Client: My target is NrdH-redoxin from Candidatus Saccharibacteria: MSEDNTANHQDAKVTVYSTSWCAFCHTEMEWLKKLGIDFVAKDIEADPSAKEELLSKNGGNFQGVPVTDVCGEVILGFDRPKLQDALKKNGLMSE

My starting nanobody is: QVQLQESGGGLVQPGGSLRLSCAASGFTVRSAFMSWVRQAPGEGREWVSSIEADDDDTYYADSVKGRFTIARDNVKNTLYLLMDSLKSDDTAVYYCAREDSRDSFPISVYWGQGTQVTVSS

How does it sit on the target?

Consultant: All structures and binding outcomes here are computed predictions, with no assay behind them. Numbering is sequential along each chain, not by an antibody scheme.

The nanobody's framework residues Arg45, Trp47 and Trp111 gather around target Trp21. Phe33 in CDR1 and Glu99 and Ile107 in CDR3 meet target Phe24, while binder Phe105 lies across neighbouring loops. In CDR2, Ser50 hydrogen-bonds to target Thr27, Glu52 pairs with target Arg80, and Tyr59 rests against a helix.

Client: What does E99W/R102V do in CDR3? Glu99 touches target Phe24, and Arg102 has no steady partner.

Consultant: Predicted affinity rises sharply, and this mutant becomes the current lead. Trp99 spreads over target Trp21, Cys22, Ala23 and Phe24, while Val102 reaches target Phe24 and Phe78. This largely nonpolar surface probably suits hydrophobic side chains better than charged ones, though the two changes share the credit.

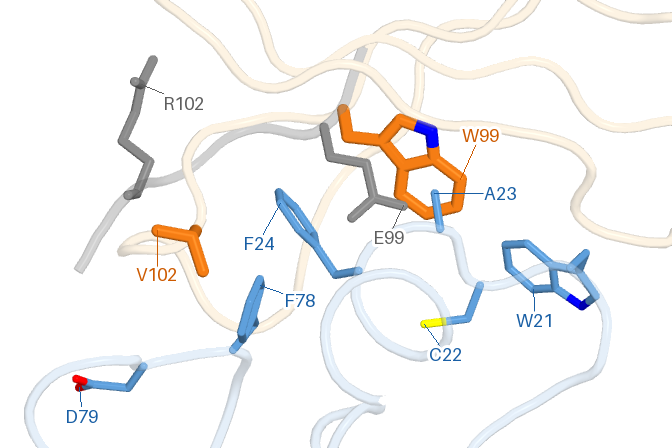
E99W/R102V is shown near target Trp21, Phe24 and Phe78, with old side chains gray, new ones orange and target residues blue. The close-ups each come from a single predicted structure, whose polar contacts are dashed; the text goes by what most predictions agree on, which may be fewer bonds.

Client: And S35W/F105N? Ser35 in CDR1 grazes target Ala23, while Phe105 covers target Gln63, Gly64, Val65, Leu76 and Gly77.

Consultant: That brings a large predicted loss. Trp35 presses against Ala23, Asn105 only brushes Gln63, and binder Trp99 loses target Trp21 and Cys22. The bulk at 35 may displace Trp99, although the lost loop contacts could also matter.

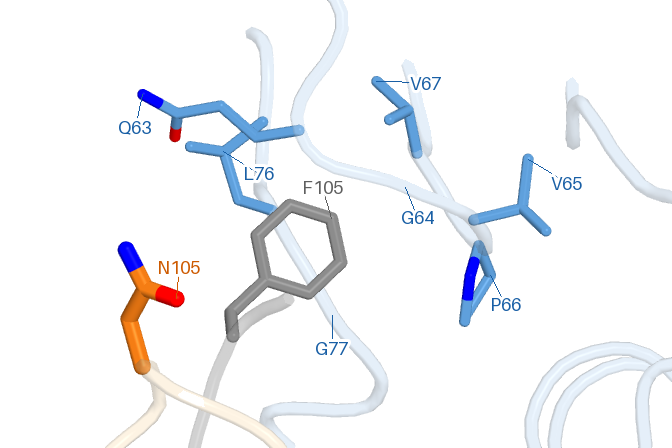
F105N is shown beside target Gln63 to Val67, Leu76 and Gly77.

Client: What about Y59I/V109K? In the current lead, Tyr59 lies along target Thr27, Glu30, Trp31 and Lys34. Val109 in CDR3 makes no lasting contact.

Consultant: Predicted affinity falls steeply. Ile59 keeps only Thr27, Lys109 meets target Trp21, and binder Ser50 loses its hydrogen bond. A short branched side chain probably cannot span the helix as the ring does, and the lysine may add its own cost.

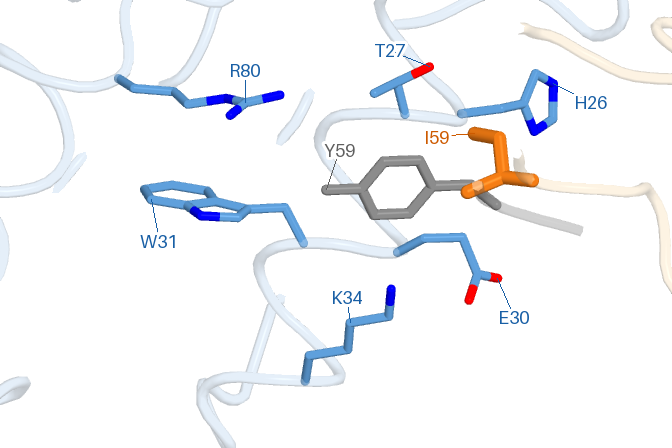
Y59I appears with target Thr27, Glu30, Trp31 and Lys34.

Client: How does T58D/F105W fare? Thr58 in CDR2 skims target Lys34, and Phe105 lies across the loops.

Consultant: Predicted affinity is about level, so the current lead stays. Asp58 still only skims Lys34, forming no salt bridge. Trp105 contacts target Phe62, Gly64, Val67, Leu76 and Gly77, apparently trading one set of contacts for a comparable one.

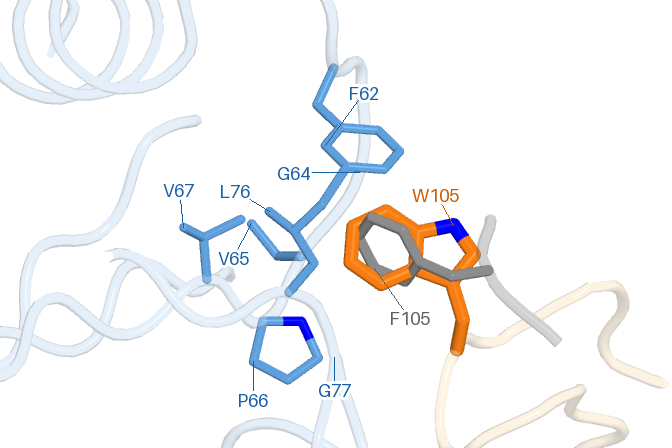
F105W is shown among target Phe62, Gly64, Val67 and Leu76.

Client: And S101P/I107K in CDR3? Ser101 just reaches target Phe24, and Ile107 leans on it.

Consultant: There is no appreciable predicted gain or loss, and neither change is kept. Pro101 settles against Phe24, while binder Lys107 and Val102 lose touch with it. The new contact may offset those that go.

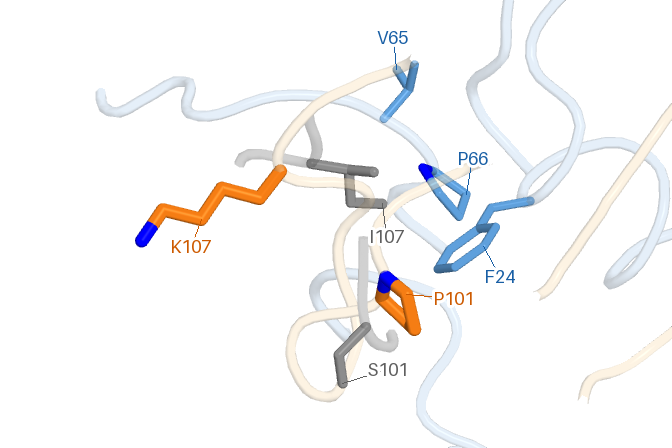
S101P/I107K is drawn with target Phe24, Val65 and Pro66.

Client: What happens with F33Y/Y59R? Phe33 touches target Ala23, Phe24 and Thr27, and Tyr59 spans the helix from Thr27 to Lys34.

Consultant: The predicted loss is large. Tyr33 hydrogen-bonds to Thr27 but leaves Ala23. Arg59 forms a salt bridge with target Glu30, yet sits near the positive Lys34. The binder also loses Ser50's hydrogen bond and Glu52's salt bridge, so the new polar links seem a poor exchange.

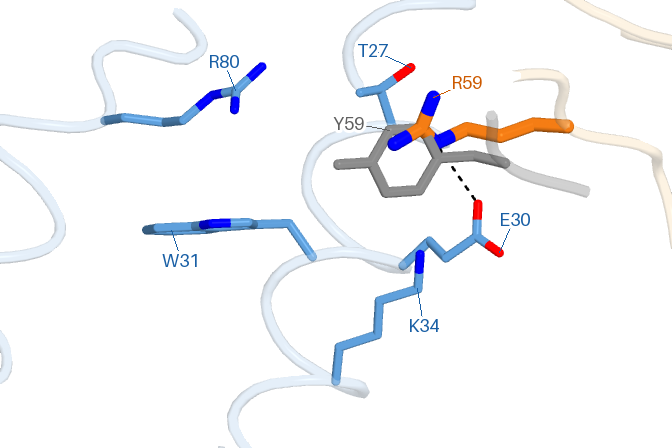
Y59R is shown near target Thr27, Glu30, Lys34 and Arg80.

Client: And F33Y/Y59N, replacing the same two helix contacts?

Consultant: Again, predicted affinity falls far. Tyr33 retains all of phenylalanine's partners and hydrogen-bonds to target Thr27, but binder Ser50 no longer does. Asn59 touches only target Glu30. Lost helix coverage is a likely cause, and the added hydroxyl may compete with Ser50.

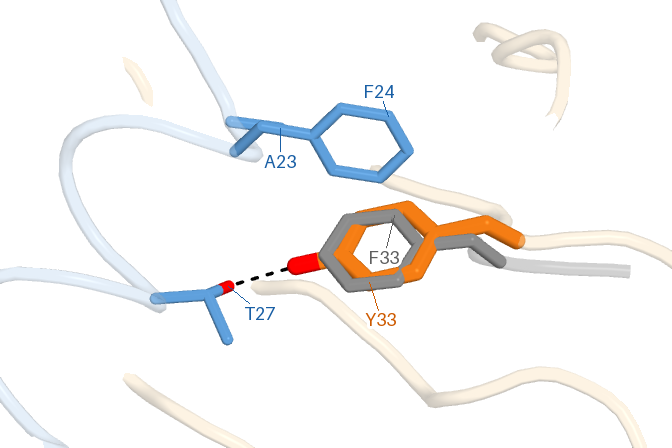
F33Y appears beside target Ala23, Phe24 and Thr27.

Client: What of E52D/F105T? Glu52 has its salt bridge to target Arg80, and Phe105 its contacts around target Gly64 and Leu76.

Consultant: Predicted affinity hardly moves, leaving the current lead in place. Asp52 preserves the bridge, while Thr105 only grazes target Leu76 and Gly77. Binder Ser104 now meets target Asp79, and Ser101 replaces Val102 and Ile107 against target Phe24. CDR3 seems able to adjust without the ring at 105.

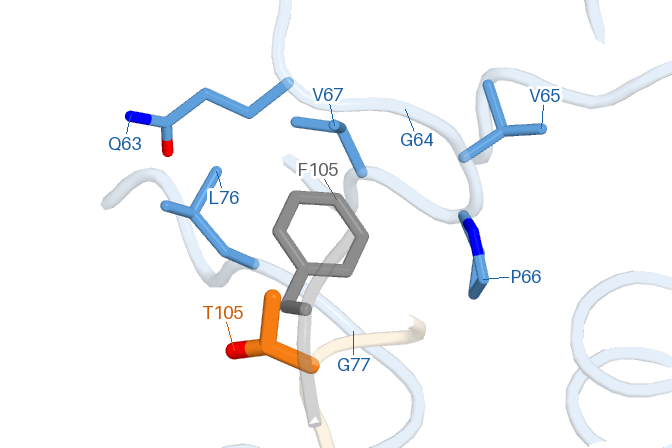
F105T is drawn with target Gln63 to Val67, Leu76 and Gly77.

Client: How about S35A/I107V? Ser35 lightly touches target Ala23, and Ile107 rests on target Phe24.

Consultant: This is a predicted gain, and both changes enter the current lead. Ala35 and Val107 keep the same partners, and binder Tyr59 slips off target Trp31. The contacts do not explain the improvement.

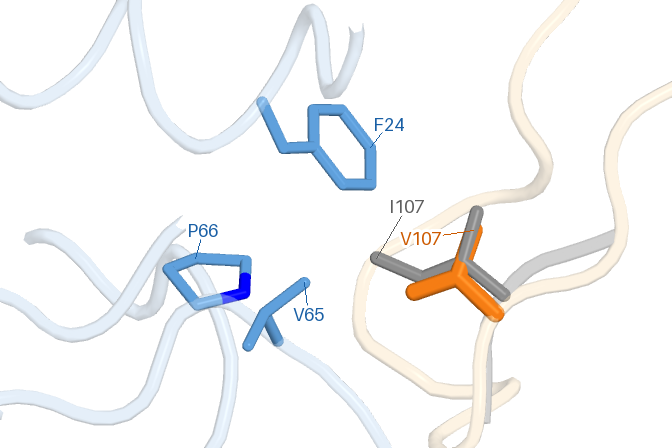
I107V is shown next to target Phe24, Val65 and Pro66.

Client: And F33L/F105E? Phe33 sits against target Ala23, Phe24 and Thr27, with Phe105 still over the loops.

Consultant: Predicted affinity falls. Leu33 misses Thr27, Glu105 holds only target Gln63, and binder Val107 leaves Phe24, although binder Asp62 gains a salt bridge to target Lys33. Reduced nonpolar coverage from either change could be responsible.

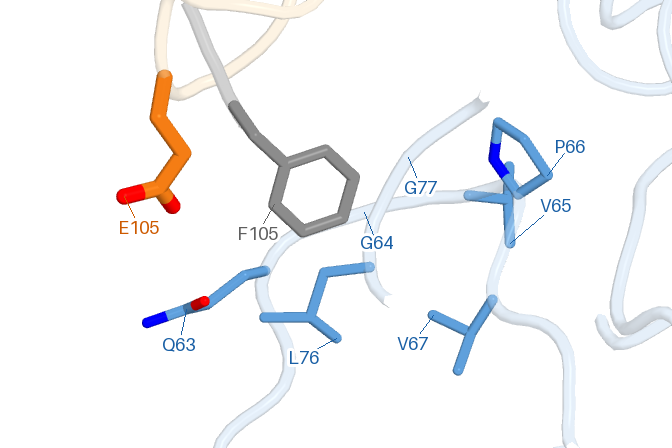
F105E appears near target Gln63, Val65 and Leu76.

Client: What does F33V/V102W give? Phe33 has those same helix partners, and Val102 now only brushes target Phe24 and Phe78.

Consultant: It gives a large predicted loss. Val33 retains just Phe24, while Trp102 lies against target Asp79 and Pro81, away from the aromatic patch. Valine is probably too short to replace the ring, but the tryptophan may contribute too.

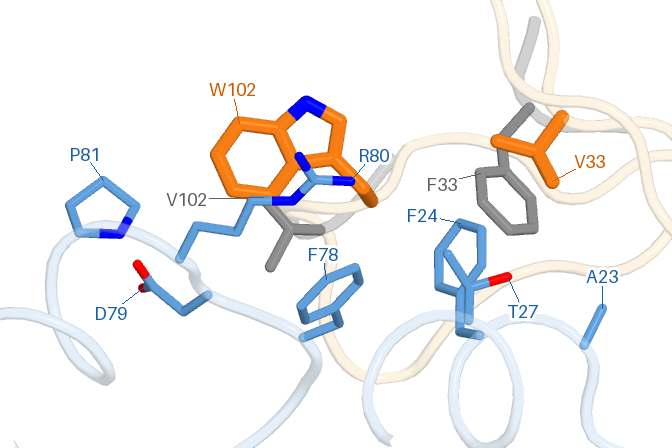
F33V/V102W is shown with target Phe24, Thr27, Phe78, Asp79 and Pro81.

Client: And E52D/V109W? Glu52 pairs with target Arg80, and Val109 is at the edge of target Trp21.

Consultant: Predicted affinity falls heavily, even though Asp52 keeps the bridge and Trp109 makes fuller contact with Trp21. Since E52D is tolerated alongside F105T, suspicion rests on the bulky tryptophan, though the contacts show no clear cause.

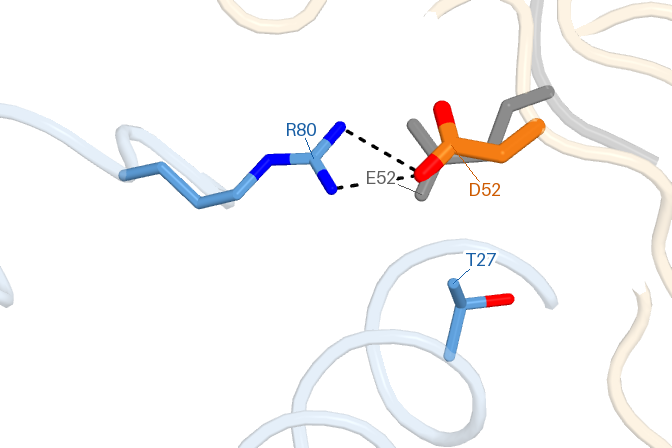
E52D is drawn beside target Thr27 and Arg80.

Client: How does S101T/F105I compare? Ser101 grazes target Phe24, and Phe105 stretches from target Gln63 across to Gly77.

Consultant: Predicted affinity is essentially unchanged, and the mutant is set aside. Thr101 meets Phe24 as binder Val107 leaves it, and Ile105 keeps only target Leu76. Binder Ser104 gains a backbone hydrogen bond with target Phe78 and contact with Asp79, which may compensate.

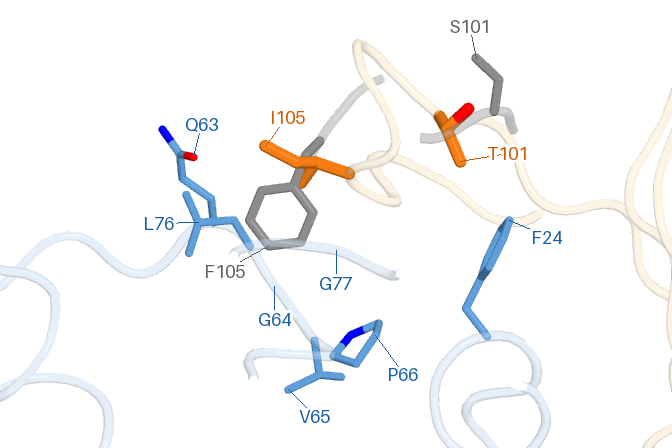
S101T/F105I appears with target Phe24, Val65 and Leu76.

Client: What about F33V/W99F? Phe33 touches target Ala23, Phe24 and Thr27, and Trp99 covers target Trp21 through Phe24.

Consultant: A large predicted loss follows. Phe99 reaches the same residues as tryptophan, and binder Val109 closes on Trp21, but Val33 again holds only Phe24. That points toward position 33, without clearing the smaller ring at 99.

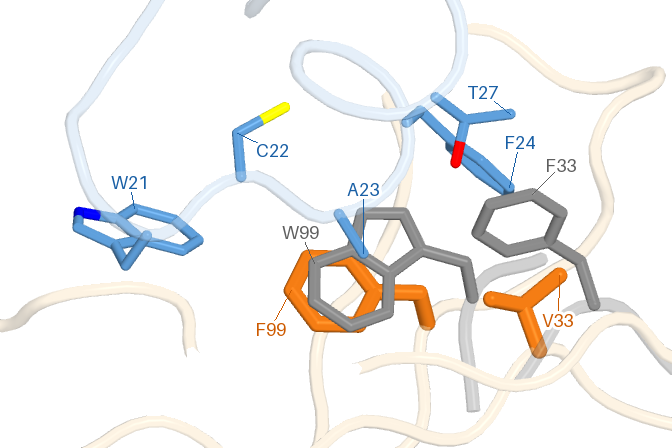
F33V/W99F is shown against target Trp21 to Phe24 and Thr27.

Client: And S50H/V107F? Ser50 hydrogen-bonds to target Thr27, and Val107 touches target Phe24.

Consultant: Here predicted affinity falls sharply. His50 still bonds to Thr27 and adds target Ala23, and Phe107 stays on Phe24. However, binder Phe33 and Tyr59 both lose Thr27, and Glu52 abandons target Arg80 to hydrogen-bond with that threonine. The larger histidine plausibly crowds its neighbours, though its effect is not separated from that of Phe107.

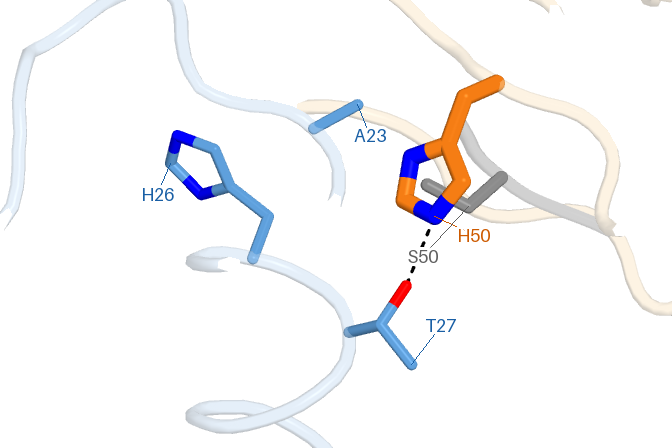
S50H is drawn near target Ala23, His26 and Thr27.

Client: What comes of Y59R/F105V? Tyr59 now rests on target Thr27 and Glu30, and Phe105 on the loops and target Leu76.

Consultant: The result is a steep predicted loss. Arg59 touches Glu30 but lies near the like charge of target Lys34, and Val105 keeps only Leu76. Binder Ser50 loses its hydrogen bond, and Lys65 its salt bridge to Glu30. With threonine and isoleucine tolerated at 105 in other mutants, arginine is the likelier cause.

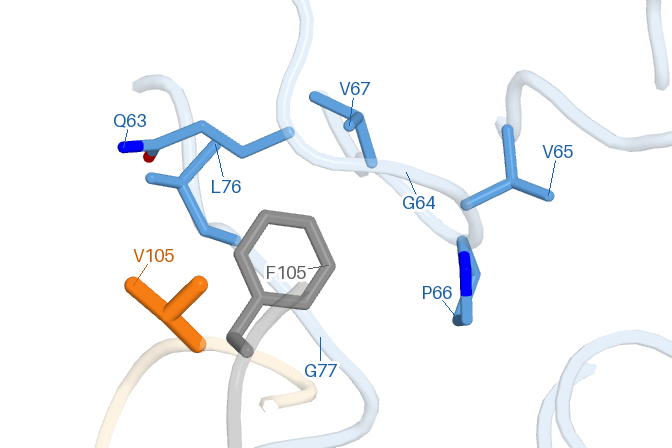
F105V appears beside target Gln63, Val65, Leu76 and Gly77.

Client: And A35S/S104F? Ala35 skims target Ala23, and Ser104 in CDR3 has no stable contact in the current lead.

Consultant: Predicted affinity rises, making this the current lead. Phe104 lies against target Phe78 and Asp79, and its backbone hydrogen-bonds to that of Phe78. Ser35 still only skims Ala23. Binder Tyr59 regains target Trp31, Asp62 pairs with target Lys33, and Ser101 replaces Val107 against target Phe24. The new ring probably helps anchor CDR3, although the return to serine is not assessed alone.

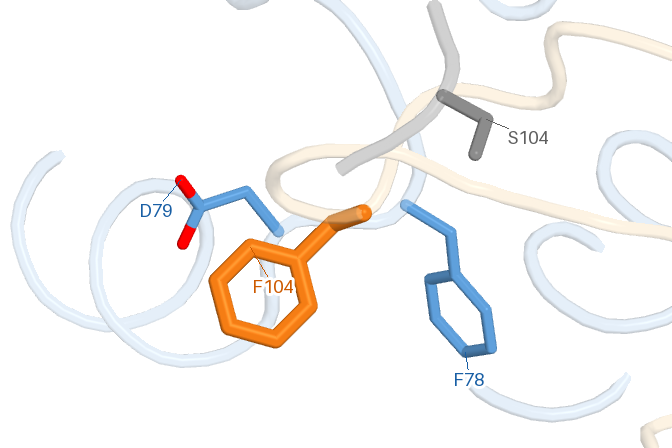
S104F is shown by target Phe78 and Asp79, with the old binder laid onto the new pose.

Client: Which design is best overall?

Consultant: The one carrying E99W/R102V/S104F/I107V, with Ser35 as at the start. Its predicted affinity is far above the starting design's, and its interface is modelled with confidence.

Its sequence is: QVQLQESGGGLVQPGGSLRLSCAASGFTVRSAFMSWVRQAPGEGREWVSSIEADDDDTYYADSVKGRFTIARDNVKNTLYLLMDSLKSDDTAVYYCARWDSVDFFPVSVYWGQGTQVTVSS

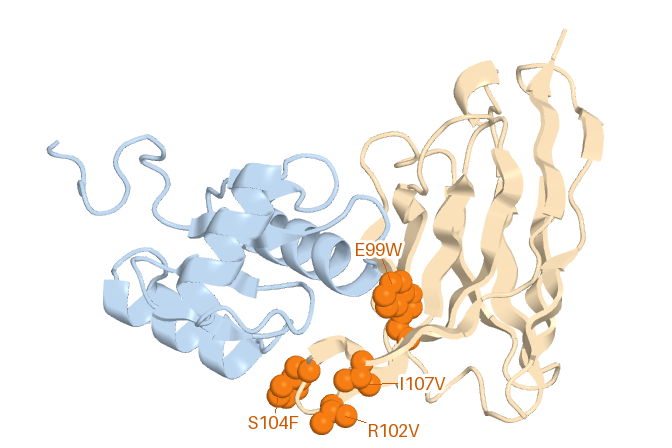
The whole final complex shows the target in pale blue and the binder in pale orange, with side chains that differ from the start as orange spheres.

Client: So what does this target want from a binder?

Consultant: The predictions favor aromatic cover for its nonpolar surface: binder Trp99 over target Trp21 to Phe24, Phe33 beside target Ala23 to Thr27, Tyr59 along the helix, and Phe104 against target Phe78. Around these, the best design keeps the framework contacts with target Ser20 and Trp21, a small hydrogen-bonding residue at 50, an acid at 52 facing target Arg80, and valines at 102 and 107. Binder position 105 appears more forgiving, accepting tryptophan, threonine or isoleucine.

The predictions disfavor every mutant that replaces binder Phe33 or Tyr59, even where new polar bonds form, and those with bulky residues at 35, 50 or 109. Because the changes come in pairs, these preferences are inferences, best supported at 33 and 59, where the predicted losses recur.